Changing a minibinder against GTP cyclohydrolase

The target is GTP cyclohydrolase from Falsibacillus, possibly a single domain of it.

Target sequence: MLIVDLDFKHPNQEMEQIHEQHLKFLKKYYENKTFMTSGPKLSANGGIIVAGNISRARLEEILKEDPYYQNGFMEFRIIEFSSTLVSSDIGVFFQEEIV

Starting binder: MSLAEQIKAVAERVENSETPEEAQRLFVEAIELIQRYREEGGDMDDLMHLTGVVMMANIRFERRMAAQ

Predicted starting complex, target first:
Amino acid sequence: MLIVDLDFKHPNQEMEQIHEQHLKFLKKYYENKTFMTSGPKLSANGGIIVAGNISRARLEEILKEDPYYQNGFMEFRIIEFSSTLVSSDIGVFFQEEIV
Amino acid sequence: MSLAEQIKAVAERVENSETPEEAQRLFVEAIELIQRYREEGGDMDDLMHLTGVVMMANIRFERRMAAQ
């Protein structure tokens, strides 16, 4: 699984003007199930994306499609990990087979 | 007031906060209302828009504080 830590850089009024393009980017990768969940950090300085079923290298390519990244309004880092331990309750929510 | 209108009202209060502590509390309040909107069946387009409104309000607050 992959965790994306997003930080805003020098945000300004131009971000508002490209926000719709950013939303189209997000919708694309939710629709194809690359992004599992995302949201703002409660510190308000950026966001988190959880991605699965994808390589780190491919995810990096995808994140560079984001208009916010392309216009220099955010940076990202990727944390790759193996979910070797999973709660049985979470498995039910994702409709995974629990072995 | 609708839940979407409540979220926008709290976002305006974030932008107009006088302290970072006030802005943080109001930011968290707005995010919790957005999560409630999702739980009540709010559609993805609305959730994305409302989250953007709250994030932009906080960015405007932070820029105003930095200018002091």

Every structure and every effect on binding described here is a computer prediction, not a measurement.

The first mutant changes binder methionine 55 to phenylalanine, glutamate 62 to lysine and arginine 63 to isoleucine. It is a better predicted binder than the start. Met55 lay against target Phe8 and Pro40, whereas the aromatic ring reaches Phe8, Met15, His19 and Tyr68, plausibly filling this largely hydrophobic patch better. Binder Lys62 and Asn58 gain hydrogen bonds to the backbone of target Ala44, and Ile63 adds target Pro11 to its Asn12 contact. The three changes share the credit, and this mutant becomes the current lead.

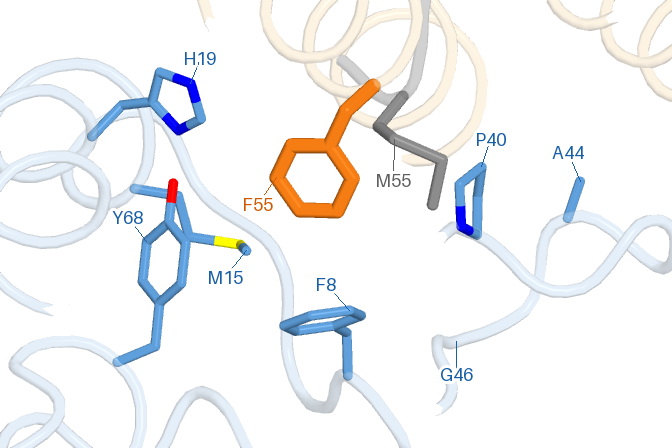
Methionine 55 to phenylalanine near target Phe8, Met15, His19, Pro40 and Tyr68, with the old side chain gray, the new one orange and target residues blue. Dashes in these pictures mark polar contacts in a single prediction; the discussion ignores those that don't recur across predictions.

Changing glycine 52 to arginine, methionine 56 to threonine and isoleucine 59 to phenylalanine is expected to reduce affinity sharply. Arg52 reaches target His19 and Leu23, and Phe59 adds Phe8. However, the shorter Thr56 gives up target Met15 and His19, and binder Phe55 loses Met15 and Tyr68. The added bulk may displace packing that already fits.

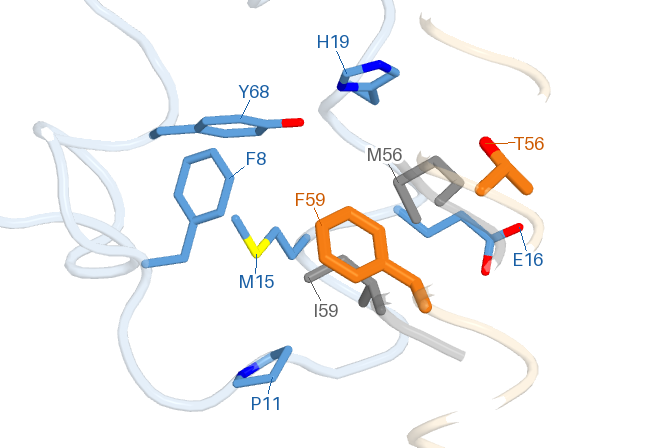
Isoleucine 59 to phenylalanine and methionine 56 to threonine, with target Phe8, Pro11, Met15, Glu16 and His19.

With glutamine 24 to phenylalanine, phenylalanine 55 to leucine and arginine 60 to glutamate, the mutant is a much poorer predicted binder. Its position on the target is too uncertain to read contacts from. Possible causes are removal of the ring at 55, removal of the Gln24 side chain that hydrogen bonded to the target's Leu42 backbone, and a negative charge where Arg60 paired with target Glu16.

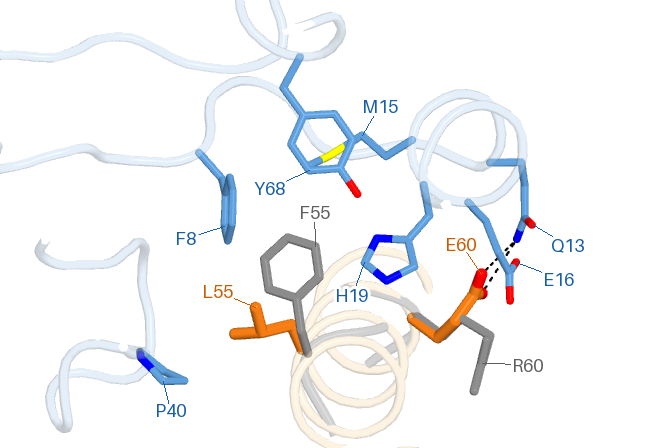
Phenylalanine 55 to leucine and arginine 60 to glutamate, with target Phe8, Met15, Glu16, His19 and Tyr68.

Alanine 30 to glycine, glutamine 35 to glutamate and methionine 48 to leucine are together expected to enhance affinity. Binder positions 30 and 35 make no lasting contact before or after, and Leu48 meets target Leu23, Leu26 and Lys27 just as methionine did. Leucine's lower flexibility might help, but the contacts do not explain the gain. All three changes enter the current lead.

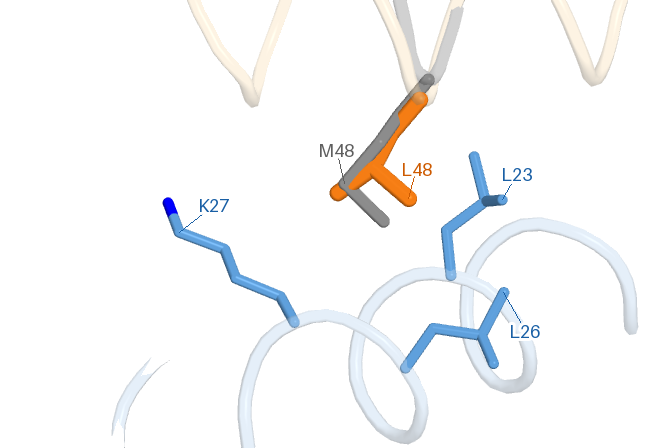
Methionine 48 to leucine, with target Leu23, Leu26 and Lys27.

The next mutant carries phenylalanine 27 to methionine, valine 28 to glutamine and isoleucine 31 to methionine, all in the binder's second helix. It is a poorer predicted binder. Gln28 and Met31 retain their target partners, but Met27 loses the ring's contacts with target Pro40 and Ala44. The hydrogen bonds from binder Asn58 and Lys62 to Ala44 also vanish, suggesting that this packing steadies the target loop.

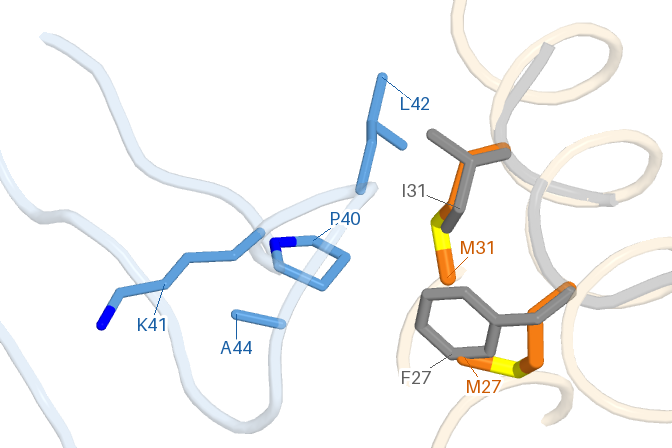
Isoleucine 31 to methionine and phenylalanine 27 to methionine, with target Pro40, Leu42 and Ala44.

Serine 17 to alanine, glutamate 29 to arginine and glutamate 32 to alanine leave predicted affinity about the same. None of these binder positions engages the target in either form, which probably explains why even a charge reversal is tolerated. The changes are not kept.

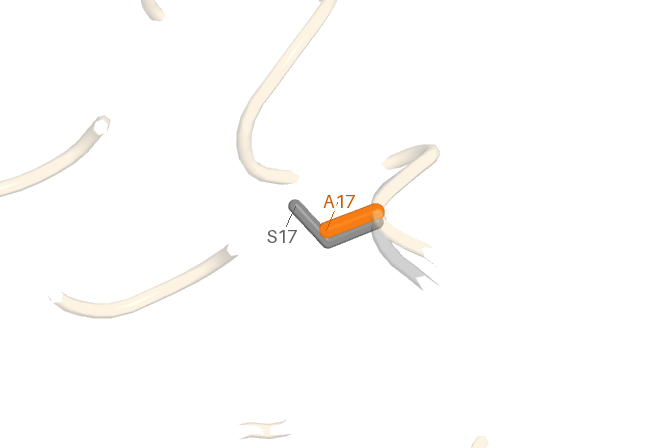
Serine 17 to alanine, with no target residue near enough to draw.

Combining phenylalanine 27 to tyrosine, phenylalanine 55 to leucine and arginine 60 to glutamine is expected to reduce affinity. Tyr27 hydrogen bonds to the backbone of target Lys41, and Gln60 to target Gln13. These bonds apparently do not make up for the lost salt bridge to Glu16, or for Leu55 touching only Pro40 in place of the patch around target Phe8.

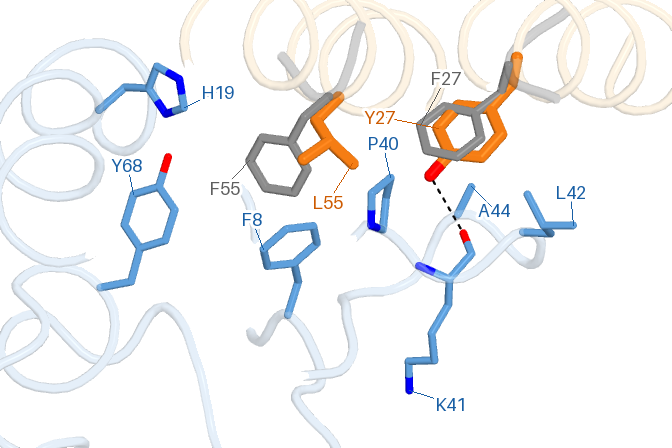
Phenylalanine 27 to tyrosine and phenylalanine 55 to leucine, with target Phe8, Pro40, Lys41, Leu42 and Ala44.

A mutant with phenylalanine 27 to glutamate, valine 28 to isoleucine and aspartate 45 to glycine is a far poorer predicted binder. Charged Glu27 abandons the nonpolar surface of target Pro40 and Ala44, Ile28 only grazes Leu42, and Gly45 cannot form aspartate's salt bridge with target Lys27. Both sides of the interface give something up.

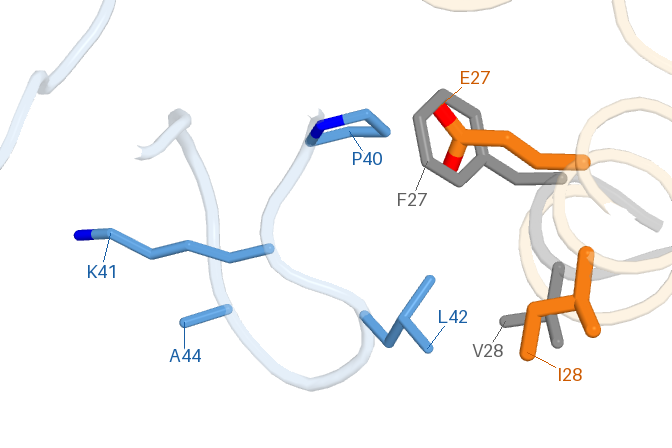
Phenylalanine 27 to glutamate and valine 28 to isoleucine, with target Pro40, Leu42 and Ala44.

When methionine 44 goes to phenylalanine, lysine 62 to glutamate and isoleucine 63 to arginine, the expected effect is reduced affinity. Phe44 still rests on target Tyr30, and Arg63 even adds a salt bridge to Glu16. Glu62, however, cannot donate the hydrogen bond that lysine gave the target's Ala44 backbone. That loss may contribute, along with binder Val28 leaving target Leu42.

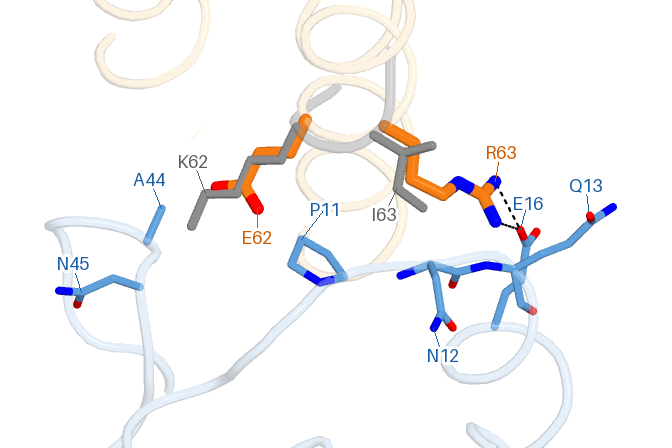
Isoleucine 63 to arginine and lysine 62 to glutamate, with target Pro11, Asn12, Glu16 and Ala44.

Leucine 48 to alanine, glycine 52 to leucine and isoleucine 59 to phenylalanine make a much poorer predicted binder. No reliable bound arrangement emerges, so any explanation is tentative. Alanine is probably too short to cover target Leu23 and Leu26, while the larger residues may crowd target His19 and Met15.

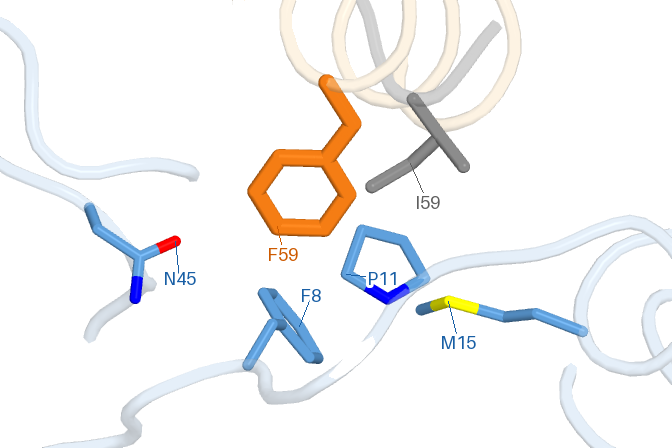
Isoleucine 59 to phenylalanine, with target Phe8, Pro11, Met15 and Asn45.

Changing lysine 8 to arginine, methionine 44 to leucine and isoleucine 59 to valine has no clear effect on predicted affinity. Binder position 8 makes no steady contact, Leu44 takes over the packing against target Tyr30, and Val59 keeps Met15 while releasing Pro11. These conservative changes seem tolerated, but the current lead stays as it is.

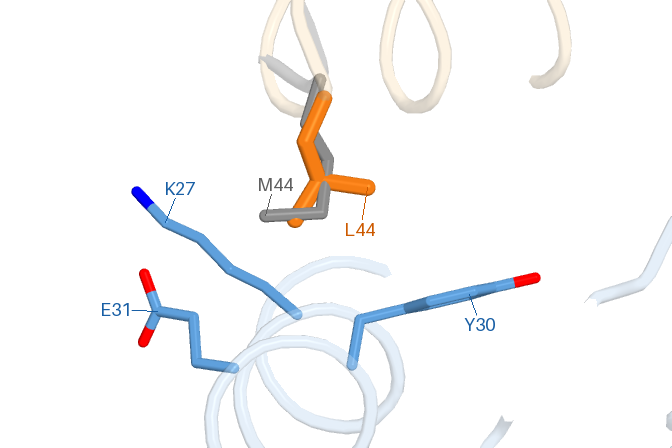
Methionine 44 to leucine, with target Lys27, Tyr30 and Glu31.

Isoleucine 31 to leucine, arginine 60 to glutamate and lysine 62 to arginine are expected to reduce affinity greatly. Glu60 places a negative charge beside target Glu16, likely turning attraction into repulsion. Leu31 loses target Leu42, and Arg62, although still positive, only brushes Ala44 and no longer bonds to its backbone.

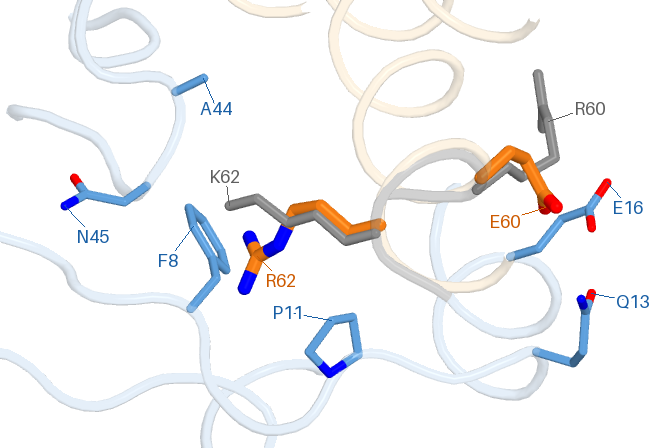
Lysine 62 to arginine and arginine 60 to glutamate, with target Pro11, Glu16, Ala44 and Asn45.

The mutant with phenylalanine 55 to leucine, arginine 60 to lysine and lysine 62 to tyrosine is a far poorer predicted binder. Lys60 preserves the salt bridge to target Glu16, so the cause may lie elsewhere. Leu55 touches target Phe8 and Pro40 but misses Met15, His19 and Tyr68, and Tyr62 loses the hold on Ala44.

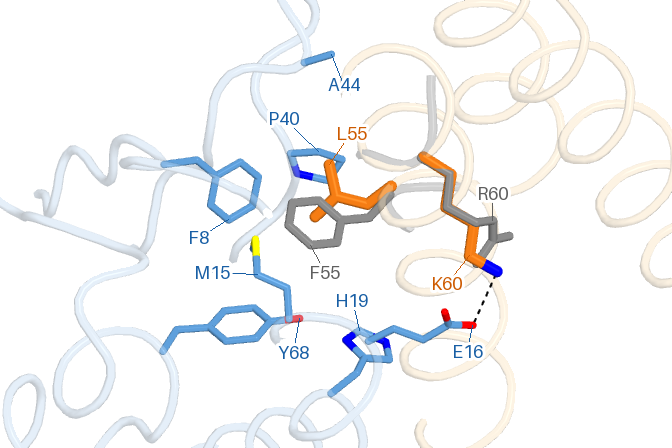
Phenylalanine 55 to leucine and arginine 60 to lysine, with target Phe8, Met15, Glu16, Pro40 and Tyr68.

Phenylalanine 27 to leucine, isoleucine 31 to glycine and phenylalanine 55 to leucine come with a large expected reduction in affinity. Binder positions 27 and 31 lose their packing on target Pro40, Leu42 and Ala44, while Leu55 retains only Phe8 and His19. A new backbone hydrogen bond from binder Gly52 to target His19 seems little compensation for so much lost hydrophobic contact.

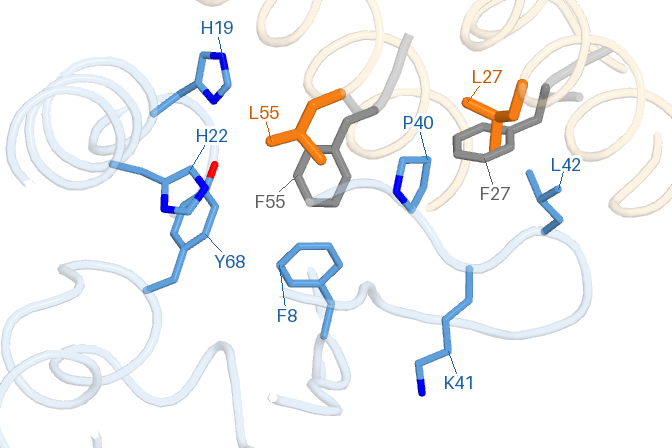
Phenylalanine 55 to leucine and phenylalanine 27 to leucine, with target Phe8, His19, Pro40, Leu42 and Tyr68.

Changing phenylalanine 55 to methionine, isoleucine 59 to leucine and lysine 62 to leucine gives a poorer predicted binder. Leu59 keeps target Pro11 and Met15, but Met55 falls back to Phe8 and Pro40. Nonpolar Leu62 cannot bond to the target's Ala44 backbone, and binder Asn58 lets go of it too. Hydrophobicity alone appears insufficient here.

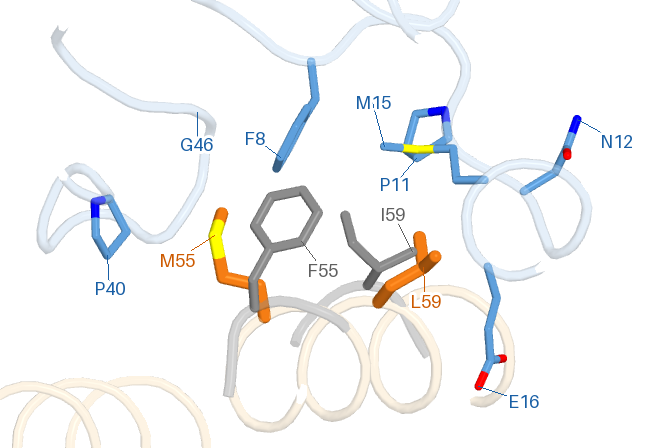
Phenylalanine 55 to methionine and isoleucine 59 to leucine, with target Phe8, Pro11, Met15 and Pro40.

Aspartate 43 to proline, methionine 44 to leucine and valine 53 to alanine are expected to enhance affinity. Leu44 lies on target Tyr30 as methionine did, and positions 43 and 53 make no steady contact. Unchanged binder His49 now hydrogen bonds to target Glu20 and rests against Leu23. Proline in the loop before the third helix may adjust how that helix sits, though no mutant tests it alone. This becomes the current lead.

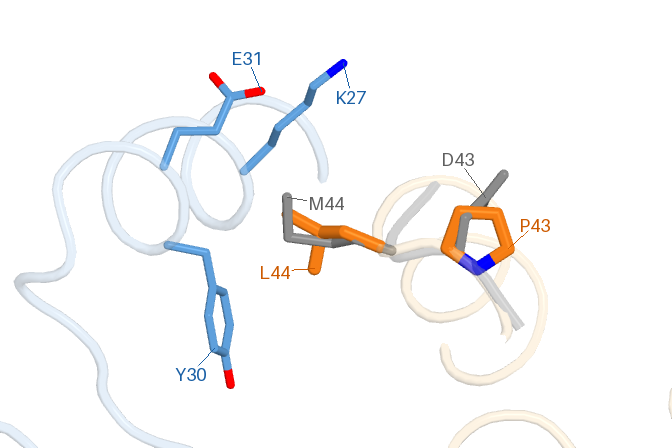
Methionine 44 to leucine and aspartate 43 to proline, with target Lys27, Tyr30 and Glu31.

With phenylalanine 27 to tryptophan, phenylalanine 55 to methionine and arginine 60 to valine, the mutant is a much poorer predicted binder. Trp27 keeps target Pro40 and Ala44 and adds a hydrogen bond to the Leu42 backbone, though binder Val28 loses its contact there. Met55 gives up target Met15 and Tyr68, and Val60 touches Glu16 without pairing with its charge. These losses probably outweigh the new bond.

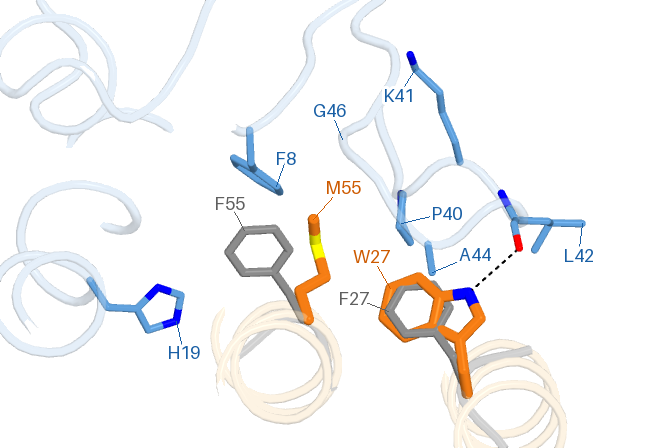
Phenylalanine 27 to tryptophan and phenylalanine 55 to methionine, with target Phe8, Pro40, Leu42 and Ala44.

Glycine 52 to threonine, phenylalanine 55 to leucine and lysine 62 to serine are expected to reduce affinity substantially. Thr52 gains target His19 and Leu23, but binder His49 loses its bond to Glu20. Leu55 misses target Met15 and Tyr68, and serine appears too short to replace lysine's hydrogen bonds to Ala44 and Asn45.

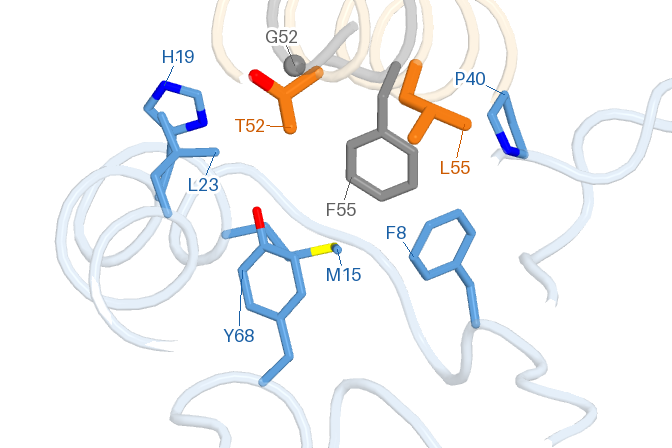
Phenylalanine 55 to leucine and glycine 52 to threonine, with target Phe8, Met15, His19, Leu23 and Tyr68.

The best design is therefore the current lead, carrying Gly30, Glu35, Pro43, Leu44, Leu48, Ala53, Phe55, Lys62 and Ile63. It is a far better predicted binder than the start, and its interface is modelled with confidence.

Final binder: MSLAEQIKAVAERVENSETPEEAQRLFVEGIELIERYREEGGPLDDLLHLTGAVFMANIRFKIRMAAQ

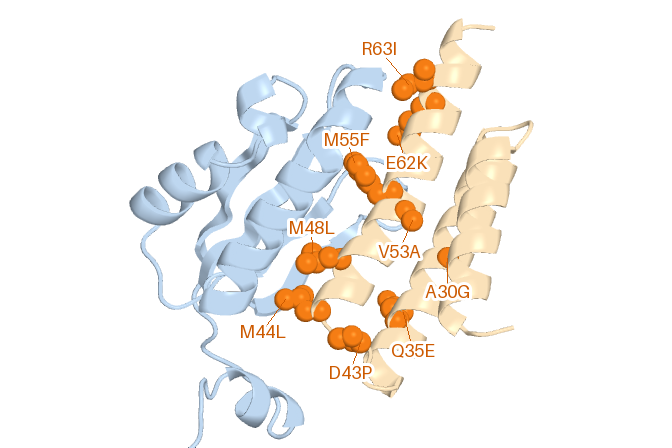
The final complex, with the target pale blue, the binder pale orange and side chains that differ from the start as orange spheres.

The predictions favor a binder with a close-fitting hydrophobic center, although changes always came in groups and each preference is an inference. Binder Phe55 covers target Phe8, Met15 and Tyr68, flanked by Met56 and aliphatic residues at 59 and 63. Binder Phe27, Val28 and Ile31 cover target Pro40, Leu42 and Ala44, while leucines at 44 and 48 suit target Tyr30 and Leu26.

Around that center, the predictions favor matched polar partners: binder Arg60 for target Glu16, Asp45 for Lys27, His49 for Glu20, and Asn58 and Lys62 for the Ala44 backbone. They argue against replacing Phe27, Phe55 or Lys62, putting a negative charge at 60, enlarging Gly52, or placing a ring at 59. An added contact is no guarantee of better predicted affinity, especially when it comes at the cost of existing packing.